The binder covers a surface of a bacterial GIY-YIG nuclease family protein that combines a strand and a polar loop, each bearing a tyrosine, with helices rich in lysine and arginine. The binder is a 93-residue miniprotein that meets this surface with two helices and nearby loops.

Target sequence: MFYVYVIYSKKFDKIYIGQTMDLEIRLEEHNDGLSNYTKKFIPWELVYSEKADTRSDALRREKQLKSSRGRSFIWNDIIGKDKY

Starting binder sequence: QNKKDIKTFADPFVDEDTGKMMILEISYDKKKKEVVEIKVYDYKSEKDKDGKPVDEKVFKDIDELVDNYLQSPDKPYHDLEDVDRILNELKKQ

Every structure and effect described here comes from computational prediction, not measurement. Each mutant is built on the incumbent, the best design so far, and compared with it.

## Mutant 1: I62Q, D79F

There is reason to expect that I62Q with D79F makes binding much weaker. In the incumbent, I62 on the binder's first helix rests against target Y37, and loop residue D79 forms a salt bridge with target R26. The mutant cannot be placed reliably on the target, so its contacts are unknown, but losing both a hydrophobic contact and a charge pair is a plausible cause. Neither mutation is kept.

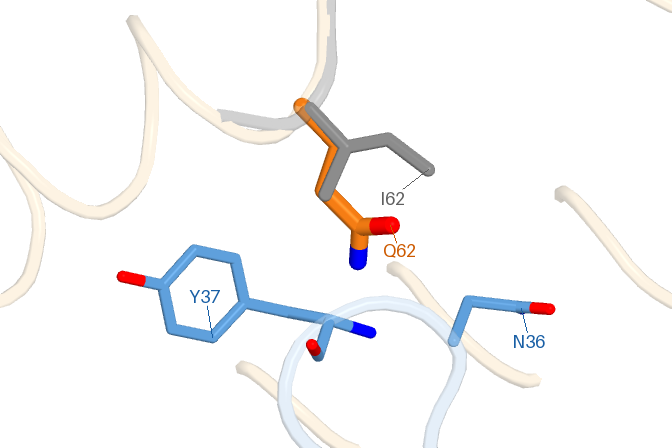
I62Q near target N36 and Y37, with the old side chain gray, the new one orange and target residues blue. The close-ups each come from a single predicted structure, whose polar contacts are dashed; a bond that most other predictions lack is treated as absent in the text.

## Mutant 2: E16Y, Y77E, H78Y, L87Q

For the E16Y, Y77E, H78Y, L87Q variant, the predicted verdict is a severely impaired binder. In the incumbent's loops, E16 and H78 make polar contacts with target R55, while Y77 only grazes the target. On the second helix, L87 lies against target N36. No dependable binding mode emerges, perhaps partly because tyrosine cannot replace E16's charge. The incumbent stays.

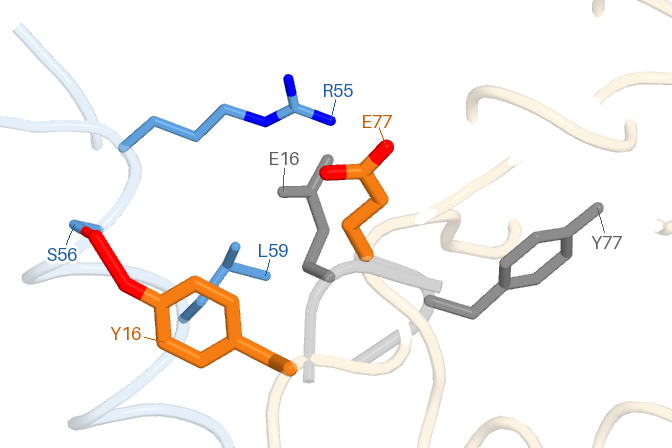
E16Y and Y77E, with target R55, S56 and L59.

## Mutant 3: E16M, D17E, I62E, D84G

After E16M, D17E, I62E and D84G, the predicted affinity is much lower. Binder M16 touches target R55 and L59 but loses the salt bridge, while E17 preserves the pairing with target K63. Glycine at 84, on the second helix, gives up hydrogen bonds to target S35 and N36. These losses appear to outweigh gains such as a hydrogen bond from binder E62 to the backbone of target Y37. The set is dropped.

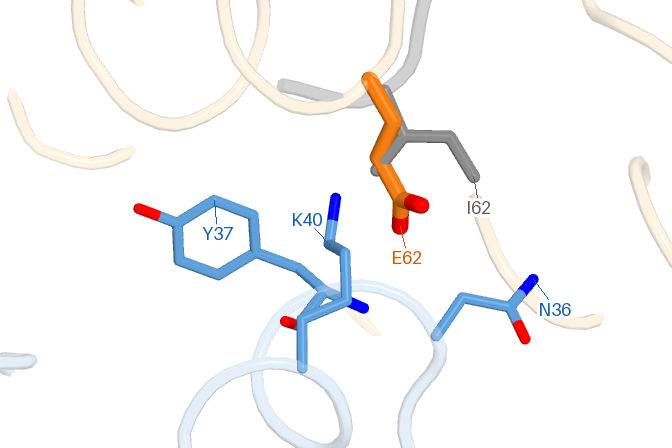
I62E beside target N36, Y37 and K40.

## Mutant 4: D55E, E81K

Should D55E and E81K be adopted, the target is expected to be held about equally tightly. Binder loop position 55 makes no lasting contact in either form. On the second helix, K81 gains a salt bridge with target E29 but also lies against the positive target R26, so attraction and repulsion may cancel. The incumbent is unchanged.

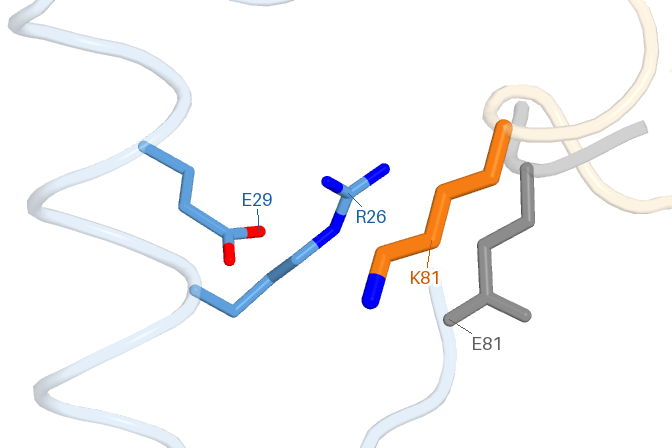
E81K with target R26 and E29.

## Mutant 5: L70K, S72Y, D84E, K91L

L70K, S72Y, D84E and K91L together can be expected to weaken binding greatly. In the incumbent, L70 hydrogen-bonds through its backbone to target K66, which S72 just brushes, and both D84 and K91 bond to target N36. The mutant's placement is uncertain. A lysine near target K66 could be repelled, and glutamate may be too long for D84's hydrogen bonds. None is retained.

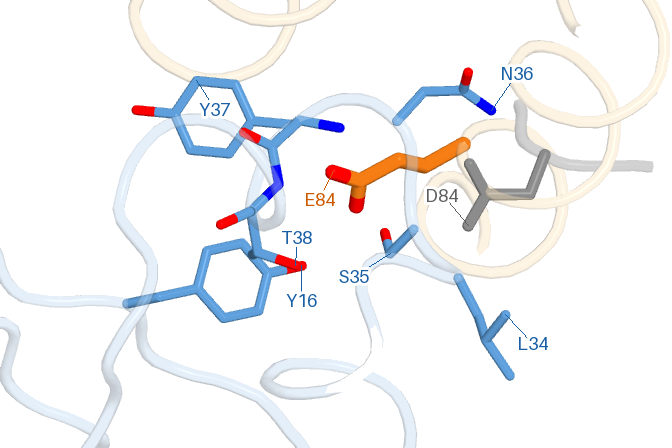
D84E laid onto the incumbent's pose, near target S35, N36 and Y37.

## Mutant 6: Q71D, L80E

The computed verdict on Q71D with L80E is a greatly impaired binder. Q71, on the binder's first helix, normally lies against target Y16 and I17 and hydrogen-bonds to the I17 backbone. L80, on the second, contacts target Y16 and Y37. No trustworthy complex is obtained. Aspartate may lack the reach and the hydrogen-bond donor that glutamine offers, though its effect cannot be separated from that of L80E. Both are discarded.

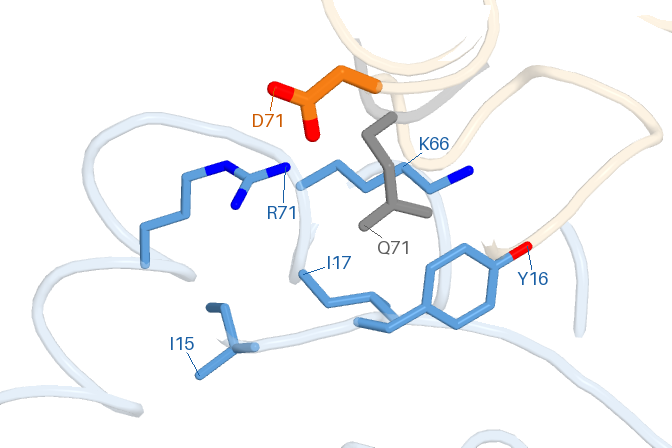
Q71D laid onto the incumbent's pose, near target Y16, I17 and R71.

## Mutant 7: L80E, D84H

After L80E and D84H, the modelled affinity is far lower. Both alter the binder's second helix, adding charge where leucine met target Y16 and Y37, and a ring where aspartate bonded to target S35 and N36. Histidine may fit that polar loop poorly, but there is no reliable structure to confirm it. The incumbent stands.

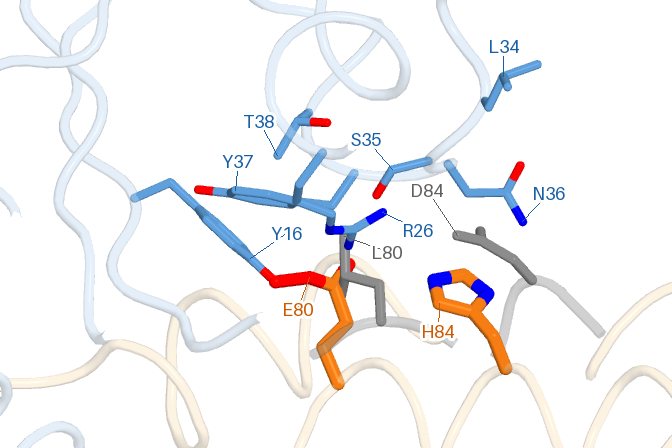
L80E and D84H, with target Y16, S35, N36 and Y37.

## Mutant 8: D63E, L70I, D79E, D84E

Should D63E, L70I, D79E and D84E be adopted, the target is predicted to be held far more weakly. Binder D63, on the first helix, pairs with target K40, as D79 does with target R26, while L70 and D84 supply hydrogen bonds. Every charge is conserved, yet the mutant finds no convincing position, which suggests that side-chain length and shape matter too. It is set aside.

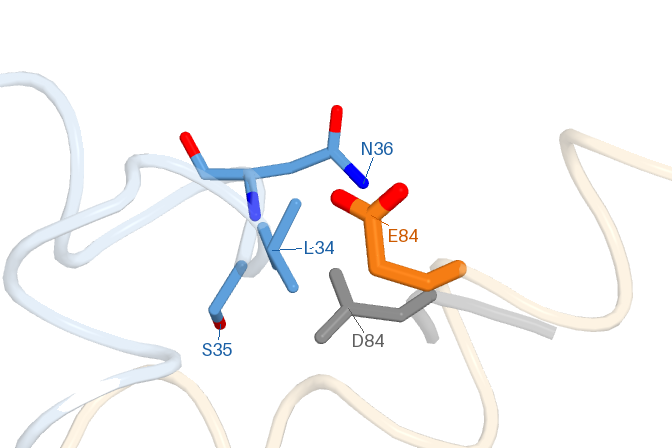
D84E laid onto the incumbent's pose, beside target L34, S35 and N36.

## Mutant 9: F9L, V54T, D67E, E81K

There is reason to expect that F9L, V54T, D67E and E81K make binding stronger. On the binder's first helix, E67 keeps the hydrogen bond to target Y37, now also packs against that residue, and reaches target K14 for a salt bridge. Binder K81 again sits by target R26 and E29, while strand position 9 and loop position 54 stay out of steady contact. Since E81K was part of a neutral pair earlier, glutamate's extra reach at 67 is an attractive but unproven explanation. All four pass into the new incumbent.

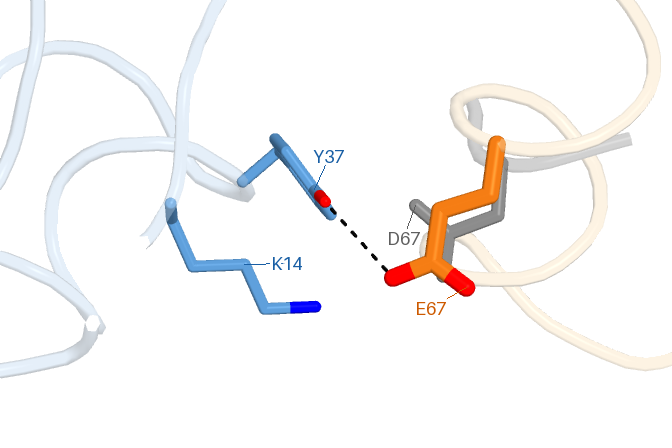
D67E with target K14 and Y37.

## Mutant 10: E16W, S72D, K75M, K81H

For E16W, S72D, K75M and K81H, the predicted verdict is an impaired binder. Binder W16 still leans on target R55 and L59, and H81 on target R26, but their salt bridges to target R55 and E29 disappear. In the loop between the binder's helices, M75 loses lysine's pairing with target E62, and D72 makes no stable contact. Lost charge pairs probably contribute, and the set is not kept.

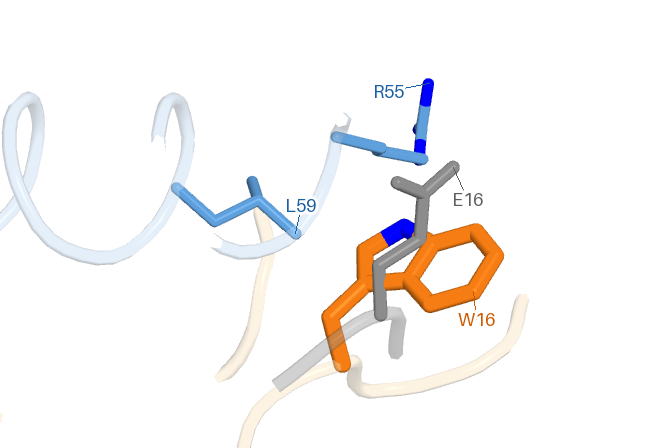
E16W against target R55 and L59.

## Mutant 11: D63E, D84S

After D63E and D84S, the computed affinity is much lower. In the incumbent, D63 touches target Y37 and pairs with target K40, while D84 bonds to target S35 and N36. The new contacts cannot be determined, but lengthening one side chain while shortening and neutralizing the other may spoil the fit around this target loop. Neither goes forward.

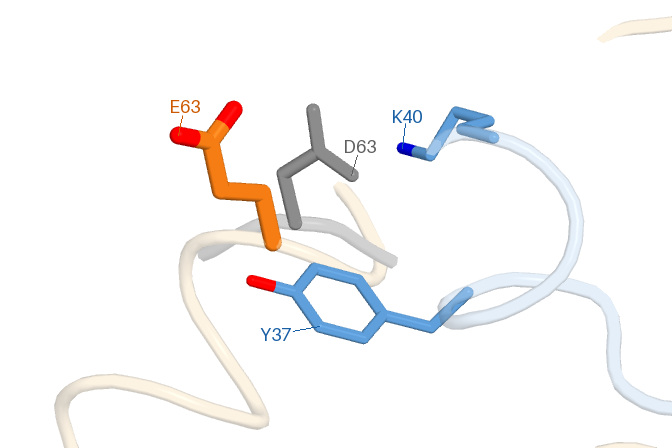
D63E laid onto the incumbent's pose, near target Y37 and K40.

## Mutant 12: Q71M, H78F

With Q71M and H78F adopted, the target would be held far more weakly, according to the prediction. Methionine at binder position 71 lacks the amide that bonds to the backbone of target I17, and phenylalanine replaces a loop histidine resting on target Q19. The missing hydrogen bond is a reasonable suspect, although the complex is too uncertain to inspect. The incumbent remains.

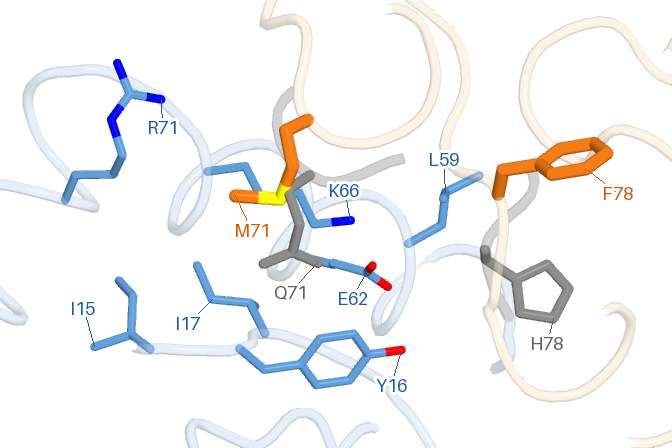
Q71M and H78F, with target Y16, I17, L59 and K66.

## Mutant 13: Y77V, H78F

There is reason to expect that Y77V with H78F makes binding much stronger. Binder Y77 had no steady partner, whereas V77 nestles against target L59 and hydrogen-bonds through its backbone to target R55. F78 leaves target Q19 without finding another contact. Nearby, binder K75 gains contacts with target L59 and K63, although elsewhere E67 loses its salt bridge to target K14.

The smaller valine may let the loop settle against the target helix. H78F also appeared in the previous mutant, which points toward Y77V, but neither is tested alone. Both join the incumbent.

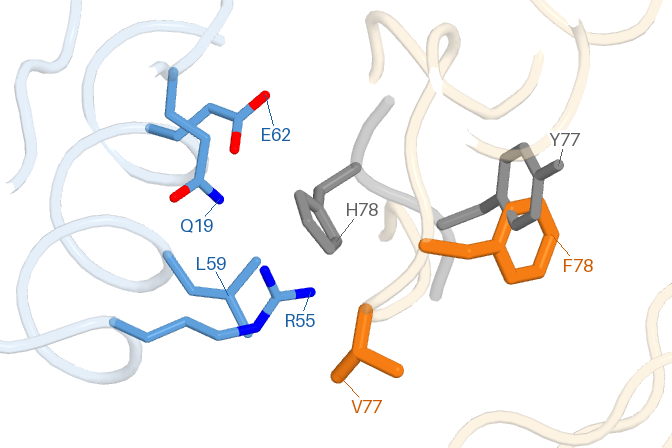
Y77V and H78F, with target Q19, R55, L59 and E62.

## Mutant 14: E67K, L70R, L80V, D84A

The modelled verdict on E67K, L70R, L80V and D84A is a severely impaired binder. The first two add positive charge to the binder helix that meets target Y37 and K66. The others shorten the leucine touching target Y16 and N36 and remove the carboxylate bonded to the target loop. With no credible arrangement to examine, repulsion and lost contacts both remain possible causes. All are dropped.

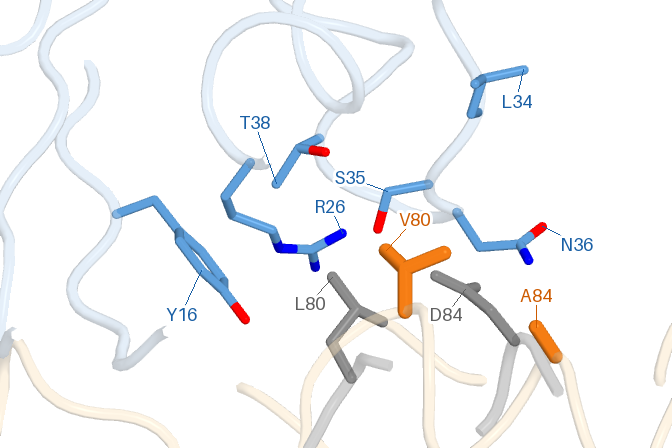
L80V and D84A laid onto the incumbent's pose, near target Y16, S35 and N36.

## Mutant 15: L80E, K81E

After L80E and K81E, the predicted affinity is lower. Binder E80 trades leucine's packing for hydrogen bonds to target Y16, S35 and the Y37 backbone, and lies against Y37. E81 pairs with target R26 but approaches the negative target E29. The new bonds may not repay that repulsion and the cost of stripping water from a carboxylate. The incumbent is retained.

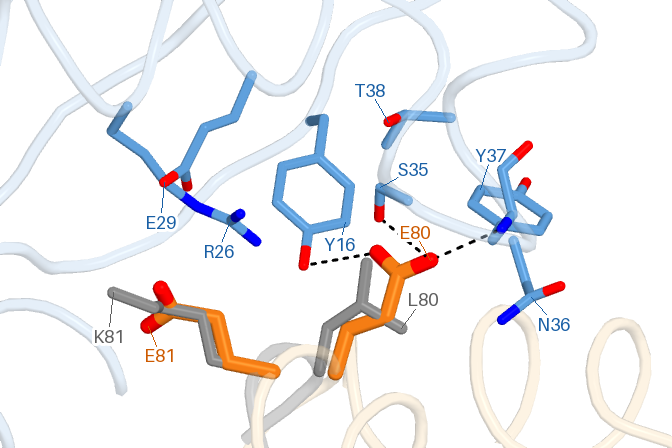
L80E and K81E, with target Y16, R26, E29, S35 and Y37.

## Mutant 16: I62L, V66L, Q71E, L80F

Should I62L, V66L, Q71E and L80F be adopted, a far weaker hold on the target is expected. Binder I62, V66 and L80 fit around target Y16, N36 and Y37, where reshaped or larger side chains could crowd. Glutamate at 71 keeps glutamine's shape but cannot donate a hydrogen bond to the backbone of target I17. These remain inferences, as the binding geometry is unresolved. None is adopted.

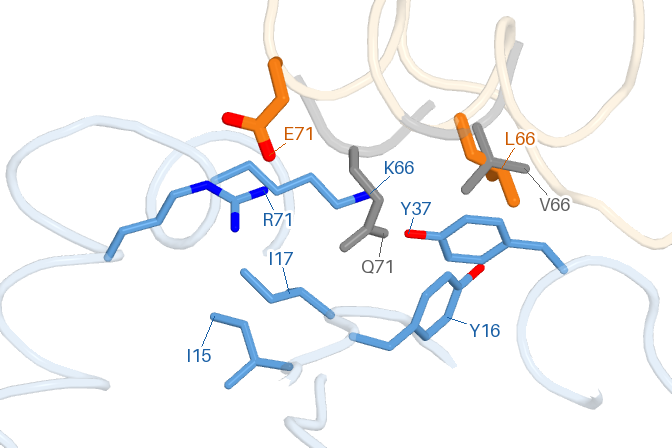
Q71E and V66L laid onto the incumbent's pose, near target Y16, I17 and Y37.

## Mutant 17: E16V, D63G

E16V with D63G can be expected to make binding much weaker. Binder E16 by now only skims target R55 and S56, whereas D63 still engages target Y37 and K40. Glycine removes that side chain and may loosen the first helix, making it the likelier cause, though the mutant cannot be positioned with confidence. Both are rejected.

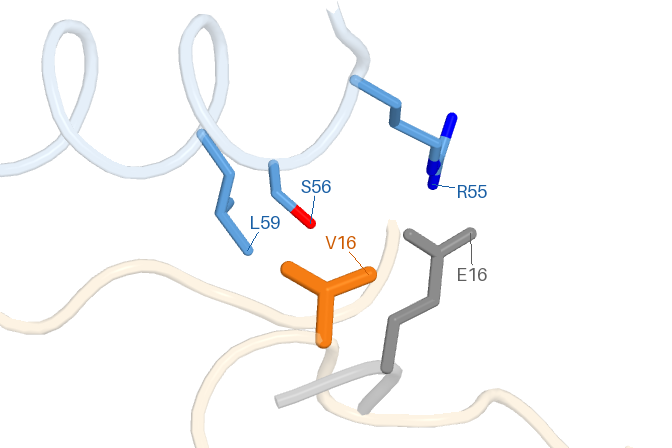
E16V laid onto the incumbent's pose, near target R55, S56 and L59.

## What this target wants from a binder

The best design is mutant 13, which carries F9L, V54T, D67E, Y77V, H78F and E81K. It is predicted to bind much more strongly than the starting design, with a confidently modelled interface.

Final binder sequence: QNKKDIKTLADPFVDEDTGKMMILEISYDKKKKEVVEIKVYDYKSEKDKDGKPTDEKVFKDIDELVENYLQSPDKPVFDLKDVDRILNELKKQ

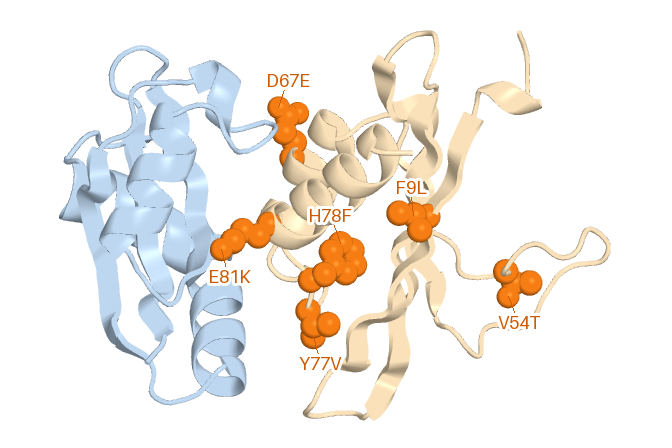
The final complex, with the target pale blue, the binder pale orange and side chains that differ from the start as orange spheres.

On the binder's first helix, the predictions favor compact hydrophobic residues at 62 and 66 against target N36 and Y37, aspartate at 63 for target K40, glutamate at 67 for target Y37, and glutamine at 71 for the backbone of target I17. In the following loop, they favor proline at 73 against target K66 and S67, lysine at 75 for target E62, and a small hydrophobic residue at 77 against target L59. On the second helix, they favor leucine at 80 beside target Y16 and aspartate at 84 for target S35 and N36.

The predictions most consistently disfavor replacing binder Q71 or D84: every such mutant fares far worse, although each carries other mutations too. They also argue against placing charge at 80, stripping several salt bridges at once, and assuming that aspartate and glutamate are interchangeable.